Target, a bacterial peptidyl-prolyl cis-trans isomerase: MLTATSGSPTPAAGPATPPNVAGDTVKLADGLQYIDVKVGNGPEAKPGTTVYVQYTGWLQSNGQKFDSSYDRHGELFPVQNLGQAQVIPGWNEGLVGMKAGGTRRLIIPPALAYGPKGQGPIPPNATLIFDVTAAIVQ

Starting binder, an 89-residue minibinder: MLVLELNLIIPASEFTDEKKEKIEKLMEEIKEEYGLKRSSKDFEELDGKVFVNLTFFEDEDEDFPYPIPVTDKEIYEEVREKILKILKQ

Predicted starting complex, target first:
């Protein structure tokens, strides 16, 4: 949407709640779900690649944002060695197949996120919603 | 738990060995100042830029999966400003 690139939707901050998105939901056997909100035109994220991402995460239970790269000055987060990266399992699985320039909505059950312990603002047994944009794939 | 992560970009022509050494020294000072026990650094050059990833952990024995939500934005901003001061020298 070209109006989003005019700077009005605040690229300096992630949205406070998950925006509505369109697309078919893919549901995997382990409970991970995703929607390809935008399919990119660049290189594909395959196991072993490094993917630099922008992301925003929300709690499914109440829609509350708990983190966003946009709230960190837009710093790109490096997912190094995709599939075996030091990220939640839902990212290691859910980012595979993205193409650079694309955005994927992930719905991640707690077993593939922060589990029964939680972490910081994330309570125990939380299902998470992420929008992740693959800015660079190498 | 306190975890700090910084992901900064600098033109490769401006990322000198002197700046790298200053960052490494500052990282030890940051660990002492904030009681952080472990840190990691990565400098990756891509398309004429260096991607600087610096991470600090409060606990030596814990591996936590990223992303790790920001729990103390003031400390994050303080550390970020110190690193930027070196990068912009």
């Amino acid at each position: 949407m070209l109006t989003a690139t005019s700077g009005s939707p605040t690229p300096a901050a992630g949205p406070a709640t998950p925006p509505n998105v369109a697309g078919d939901t893919v549901k995997l056997a382990d409970g991970l779900q995703y929607i390809d909100v935008k399919v990119g035109n660049g290189p594909e994220a395959k196991p072993g690649t490094t993917v630099y991402v922008q992301y925003t995460g929300w709690l499914q239970s109440n829609g509350q944002k708990f983190d966003s790269s946009y709230d960190r000055h837009g710093e790109l987060f490096p997912v190094q060695n995709l599939g075996q990266a030091q990220v939640i399992p839902g990212w290691n699985e859910g980012l595979v197949g993205m193409k650079a320039g694309g955005t994927r909505r992930l719905i991640i059950p707690p077993a593939l996120a922060y589990g029964p312990k939680g972490q910081g603002p994330i309570p125990p047994n939380a299902t998470l919603i992420f929008d992740v944009t693959a800015a660079i794939v190498q | 738990m306190l975890v700090l992560e910084l992901n900064l970009i600098i033109p490769a022509s401006e990322f000198t060995d002197e700046k790298k050494e200053k960052i490494e020294k500052l990282m030890e000072e940051i660990k002492e100042e904030y009681g952080l026990k472990r840190s990691s650094k990565d400098f990756e050059e891509l398309d004429g830029k260096v991607f600087v990833n610096l991470t600090f952990f409060e606990d030596e024995d814990e591996d936590f999966p990223y992303p790790i939500p920001v729990t103390d934005k003031e400390i994050y901003e303080e550390v970020r400003e110190k690193i930027l001061k070196i990068l912009k020298q």

The site centers on a hydrophobic pocket lined by target Y55, F77, V87, I88, W91, Y114 and F130, where the binder's loop from F64 to V70 lies. The binder's strands cover a neighboring patch around target Y52, P78 and I136, and its second helix meets target R72, H73 and E75. All structures and binding effects described here are computed; none is measured. Each candidate is made from, and compared with, the best design so far, called the parent.

Q: Does predicted binding get worse or better with F64D and E77A?

A: Much worse, most likely. In the parent, binder F64 rests against target Q119 and hydrogen-bonds through its backbone to Q86, while binder E77 hydrogen-bonds to target H73. Aspartate trades the ring for a charge, and alanine has no side-chain group to bond with. The candidate has no reliable placement on the target, so neither loss can be singled out.

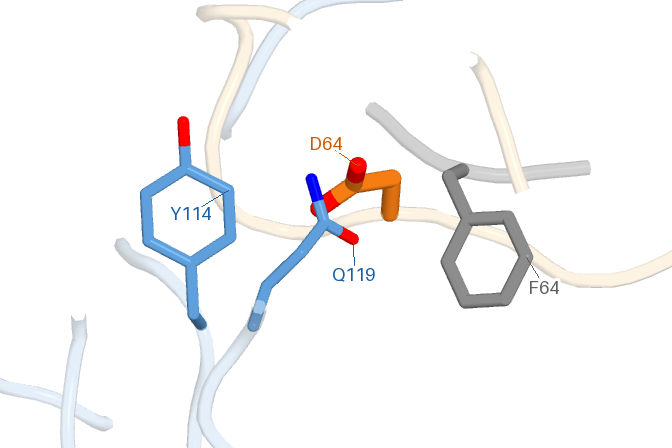
F64D laid onto the parent's pose near target Y114 and Q119, with the old side chain gray, the new one orange and target residues blue. Here and below, any dashes link polar atoms that lie close in one sampled model; the text follows the consensus of the predictions, so the two can differ.

Q: Assume E5Y and V70T are introduced. Is binding predicted to drop?

A: No, it is predicted to rise. On the first strand, binder Y5 touches target F77 as the glutamate did, and an aromatic ring plausibly suits that neighbor better than a charge. Binder T70 gives up valine's contact with target R72, and binder I68 loses its backbone bond to that arginine. Elsewhere, binder N53 gains a hydrogen bond to target Y52. Both mutations carry forward in the new parent.

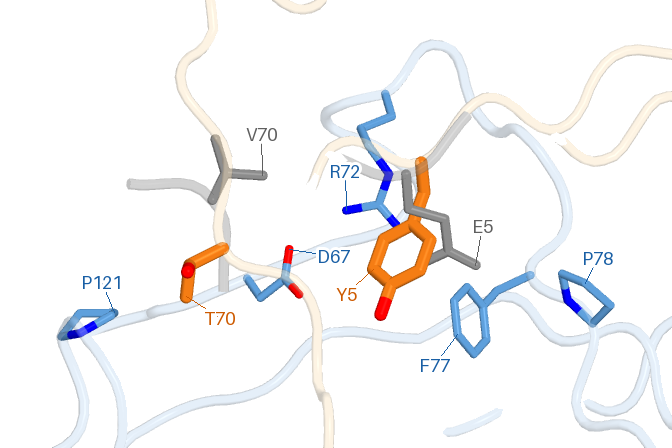
E5Y and V70T with target R72, F77 and P78.

Q: What do F51L and N53Q do to predicted affinity?

A: They lower it. Both lie on the third strand. Binder F51 spans target Y52 and I136, whereas leucine keeps Y52 but exchanges I136 for P78. Glutamine, longer than binder N53, loses the hydrogen bond to target Y52 and only grazes its surroundings. This patch may need both the ring's reach and a well-placed polar group.

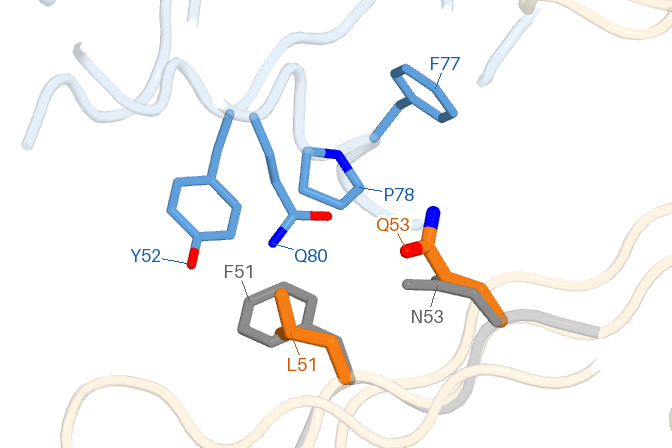
F51L and N53Q with target Y52, F77, P78 and Q80, the old binder laid onto the new pose.

Q: Is binding expected to get worse or better with E44K and R80V?

A: Much worse, most likely. Binder E44, on the second strand, hydrogen-bonds to target Y52 and Q138, and binder R80, on the helix, forms a salt bridge with target E75. Lysine cannot accept hydrogen bonds as glutamate does, and valine cannot pair with a charge. Either could explain why the candidate finds no dependable pose.

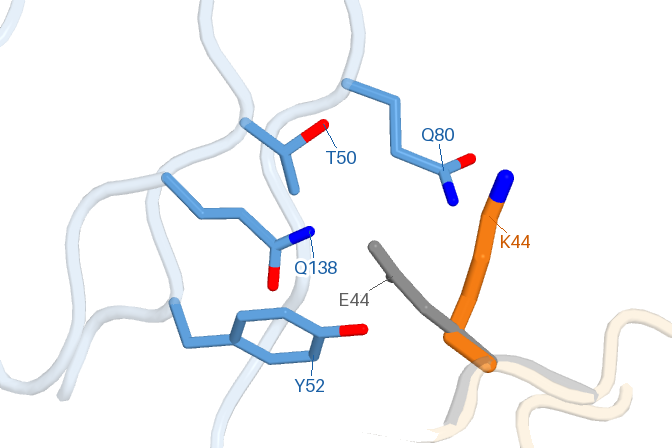
E44K laid onto the parent's pose near target Y52, Q80 and Q138.

Q: Suppose I68V and P69V go in. Is binding predicted to drop?

A: Yes, it is predicted to drop. In this parent, binder I68 only brushes target D67 and Y114, and binder P69 only brushes D67. The valines make firmer contact, V68 with Y114 and V69 with D67, so the contacts do not explain the decline. Proline restricts the backbone, and removing it may leave the loop less ready to bind.

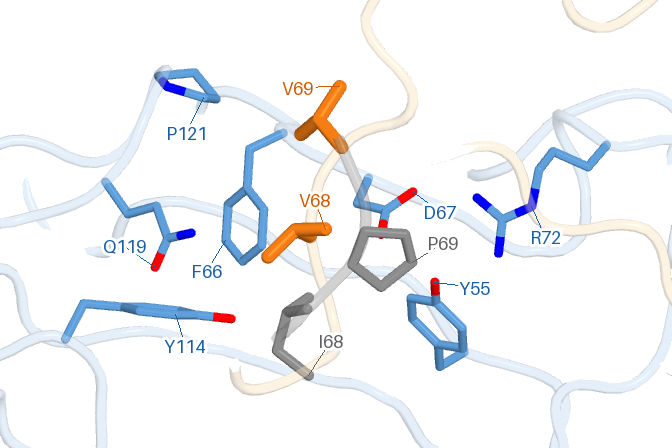
I68V and P69V with target F66, D67, Y114 and P121.

Q: How do P69H and Y76N change the modelled affinity?

A: They lower it sharply. Binder H69 leans on target D67 and bonds to it through the backbone. On the helix, however, binder Y76 lies against target R72 and H73 and hydrogen-bonds to E75 and the R72 backbone, and the short asparagine keeps none of this. The bond from binder N53 to target Y52 also goes. Losing the tyrosine's reach is a plausible cause, as is losing the proline.

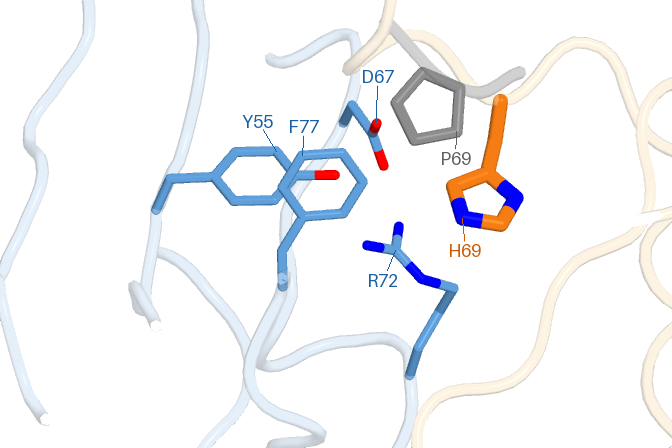
P69H with target Y55, D67, R72 and F77.

Q: Would predicted binding be worse or better with P67M and E77D?

A: Worse, most likely. Binder P67 sits at the pocket, though in this parent it only skims target Y114; methionine touches target F77 instead. An enzyme that acts on prolines may prefer the compact ring to a flexible chain. Meanwhile binder D77, shorter than glutamate, loses the hydrogen bond to target H73, which may also contribute.

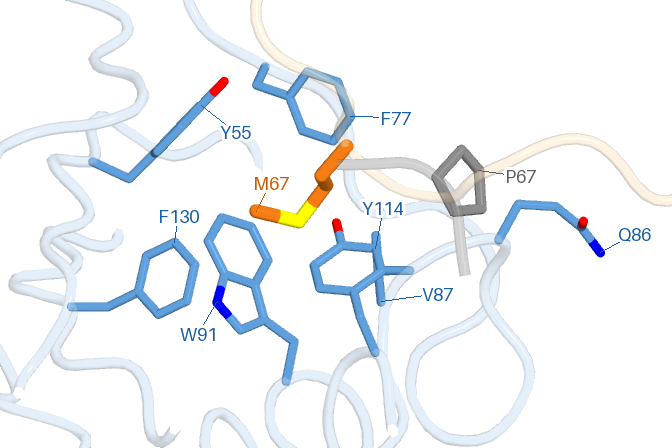
P67M with target Y55, F77, W91, Y114 and F130.

Q: Assume L46I and Y66F are introduced. Is binding predicted to drop?

A: No, it is predicted to rise. Binder I46 keeps leucine's contacts with target I136 and Q138 and adds Y52. Binder Y66 touches only target V87 in the parent, while phenylalanine also meets F77 and Q86 and pairs its backbone with those of Q86 and I88. Dropping the hydroxyl may suit these greasy surroundings, although tyrosine made the same contacts in the starting design. Both mutations join the parent.

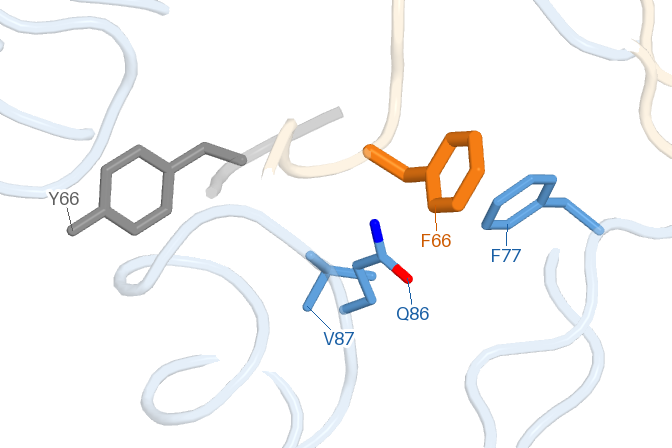
Y66F with target F77, Q86 and V87, the old binder laid onto the new pose.

Q: What do N7L and P69F do to the expected affinity?

A: They lower it greatly. Leucine touches target Y52, L76 and P78 but loses the backbone bond that binder N7 makes to target E75. Binder P69 now nestles against target F66, D67 and P121, and phenylalanine replaces all that with a backbone bond to D67. Binder N53 also lets go of target Y52 and P78. The added hydrophobic bulk seems to disturb the fit.

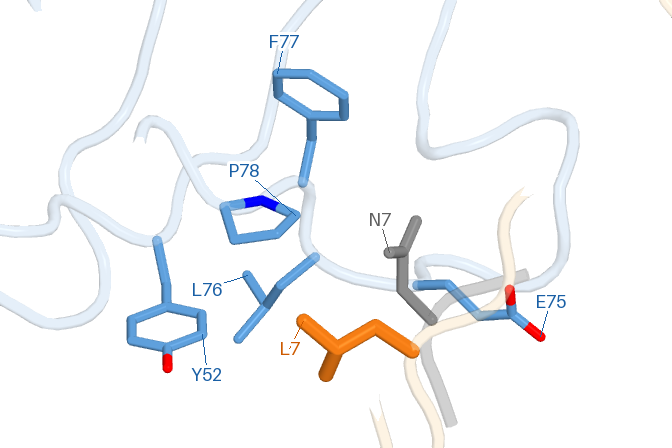
N7L with target Y52, E75, L76 and P78.

Q: Does predicted binding get worse or better with N53L and R80E?

A: Much worse, most likely. Leucine is close in size to binder N53 but cannot supply its hydrogen bond to target Y52. Glutamate in place of binder R80 would turn the salt bridge with target E75 into a meeting of like charges. No trustworthy pose emerges, so these explanations rest on the parent's contacts.

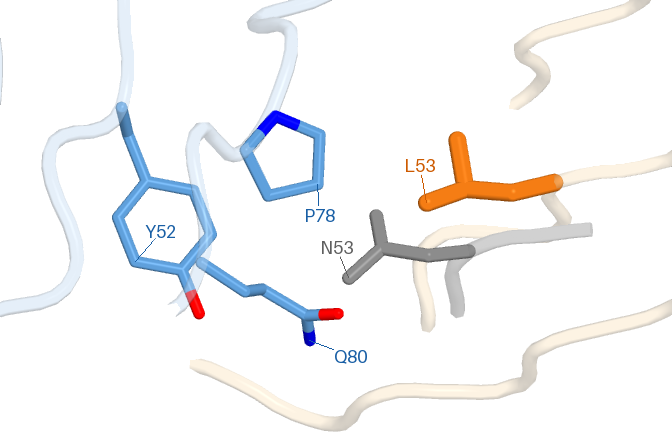
N53L with target Y52, P78 and Q80.

Q: Suppose I9V and L87F go in. Is binding predicted to drop?

A: No, it is predicted to stay level. Binder position 9, on the first strand, and position 87, on the second helix, make no lasting contact with the target before or after. Neighboring binder L8 loses its touch on target E75 at no evident cost. The parent is kept.

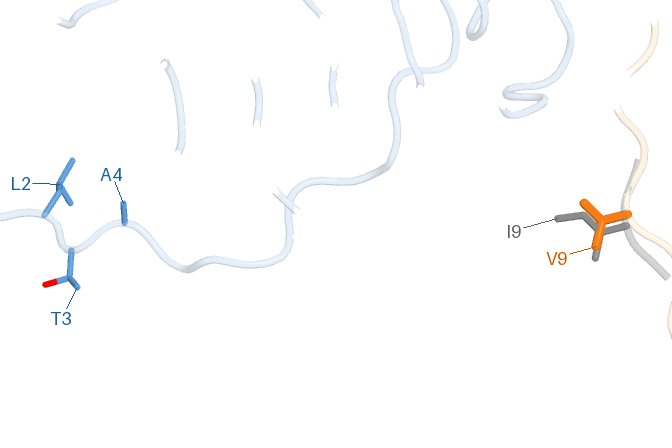
I9V with target L2, T3 and A4.

Q: What do N7R and P65F do to predicted affinity?

A: They lower it. Binder R7 keeps the backbone bond to target E75 but shifts from L76 to lie against E75 and P78, and binder N53 loses its contact with P78. Binder F65 holds target V87 and I88 as proline did, gives up Y114 and gains a backbone bond to Q119. Arginine may crowd the strand, or the ring may fit the loop poorly; the contacts do not settle it.

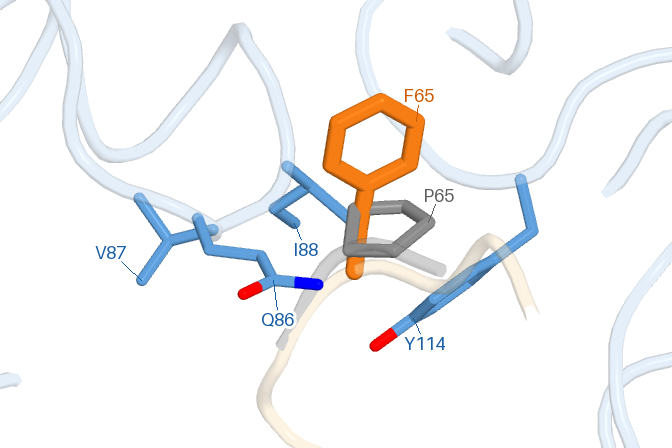
P65F with target Q86, V87, I88 and Y114.

Q: Is binding expected to get worse or better with I9L and P69E?

A: Worse, most likely. Binder position 9 still stays clear of the target. Binder E69 gains a salt bridge with target R72 and a backbone bond to D67, but surrenders proline's snug fit against target F66, D67 and P121. An exposed salt bridge competes with water and may not repay the lost shape and rigidity.

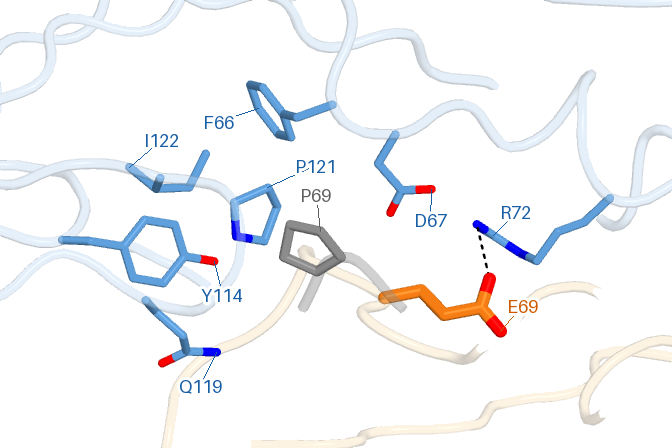
P69E with target F66, D67, R72 and P121.

Q: Assume N53H and E62K are introduced. Is binding predicted to drop?

A: No, it is predicted to stay level. Histidine preserves binder N53's hydrogen bond to target Y52 and its contact with P78, and also rests on Y52, suggesting that another polar group can do this job. Binder E62 scarcely reaches target Q86, so little seems lost when lysine makes no stable contact. Neither mutation is carried forward.

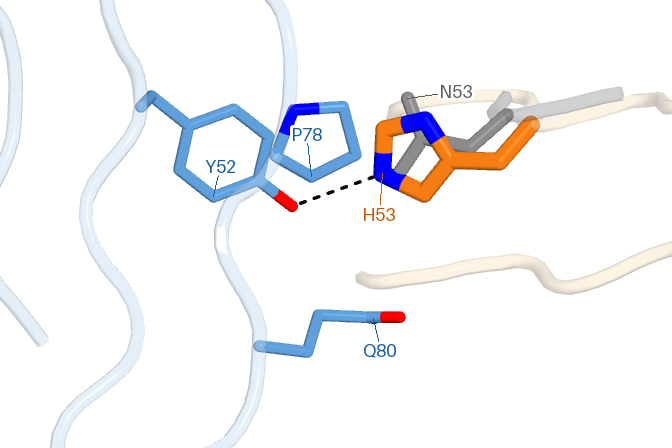
N53H with target Y52, P78 and Q80.

Q: How do L8Y and N53V change the modelled affinity?

A: They lower it sharply. Binder Y8 touches target E75 just as leucine does. Binder V53 stays against target P78 but cannot hydrogen-bond to Y52, and nearby binder N7 trades its bond to target E75 for one to the L76 backbone. The missing Y52 bond fits the other results at position 53, though L8Y may share the blame.

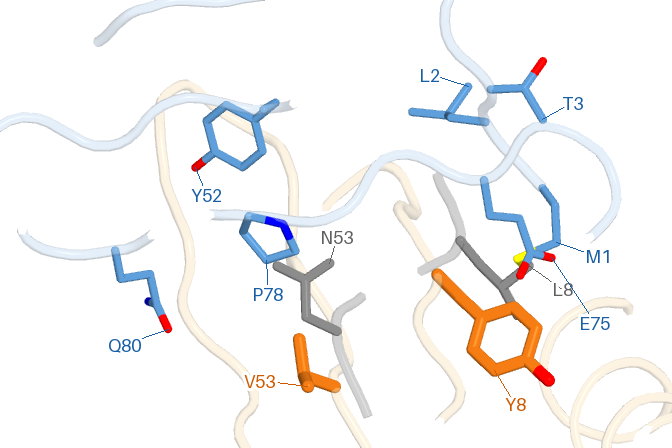
N53V and L8Y with target Y52, E75, P78 and Q80.

Q: Would predicted binding be worse or better with I9F and K88V?

A: Most likely neither. Unlike isoleucine, binder F9 reaches target L2, near the start of the chain and outside the main site. Binder position 88 stays off the target with either side chain. A peripheral contact like this seems to add little, and the parent stands.

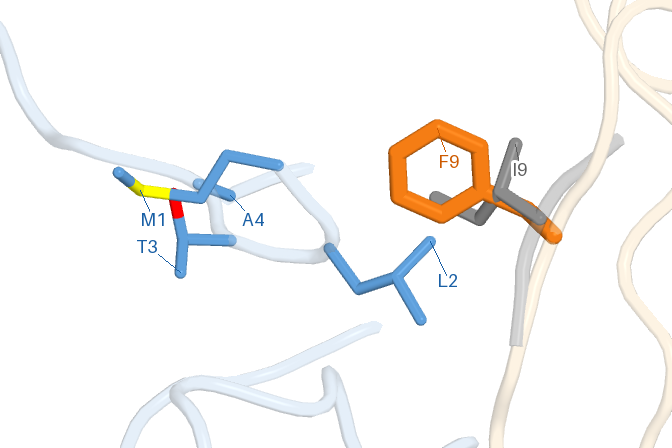
I9F with target M1, L2, T3 and A4.

Q: Suppose F51Y and P65L go in. Is binding predicted to drop?

A: No, it is predicted to rise. Binder Y51 keeps the aromatic contact with target Y52 and I136. Binder L65 retains target V87 and I88, exchanges Y114 for Q86, and gains a backbone bond to Q119. Phenylalanine made that bond too in a poorer candidate, so the bond alone is no guarantee. Leucine may fit this rim better, but its effect cannot be separated from that of F51Y. Both are kept.

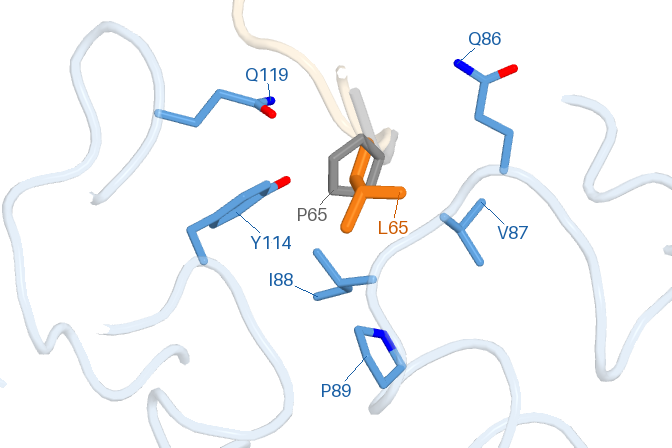
P65L with target Q86, V87, I88, Y114 and Q119.

This last candidate is the best overall. It carries E5Y, L46I, F51Y, P65L, Y66F and V70T, has a confidently modelled interface, and is predicted to bind far better than the starting design.

Final binder: MLVLYLNLIIPASEFTDEKKEKIEKLMEEIKEEYGLKRSSKDFEEIDGKVYVNLTFFEDEDEDFLFPIPTTDKEIYEEVREKILKILKQ

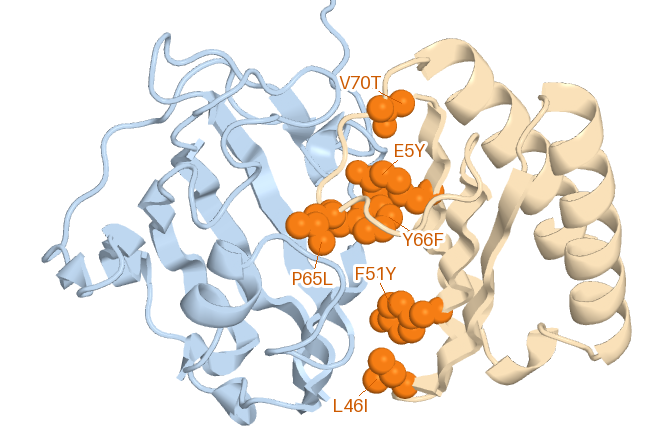
The whole final complex, with the target pale blue, the binder pale orange and side chains that differ from the start as orange spheres.

Because mutations came in pairs, preferences at single positions are inferences. At the pocket, the predictions favor a hydrophobic binder loop: F64 against target Q119, leucine at 65 against target V87 and I88, and phenylalanine at 66 with its backbone paired to target Q86 and I88. They favor keeping binder P67, which in the final design sits among target Y55, W91 and F130, and binder P69, where every replacement came in a poorer candidate.

On the binder's strands, they favor tyrosine at 5, which ends up against target F77 and hydrogen-bonded to Y55 and R72, along with asparagine at 7. Around target Y52, they favor isoleucine at 46, an aromatic ring at 51, and hydrogen-bond partners in E44 and an asparagine or histidine at 53. On the helix, they favor the long side chains of binder Y76, E77 and R80 facing target R72, H73 and E75.

The predictions argue against reversing the charge at binder 44 or 80, shortening the helix's contact residues, putting an acid at 64, or making 53 nonpolar. Changes at binder 9, 62, 87 and 88 appear to offer little.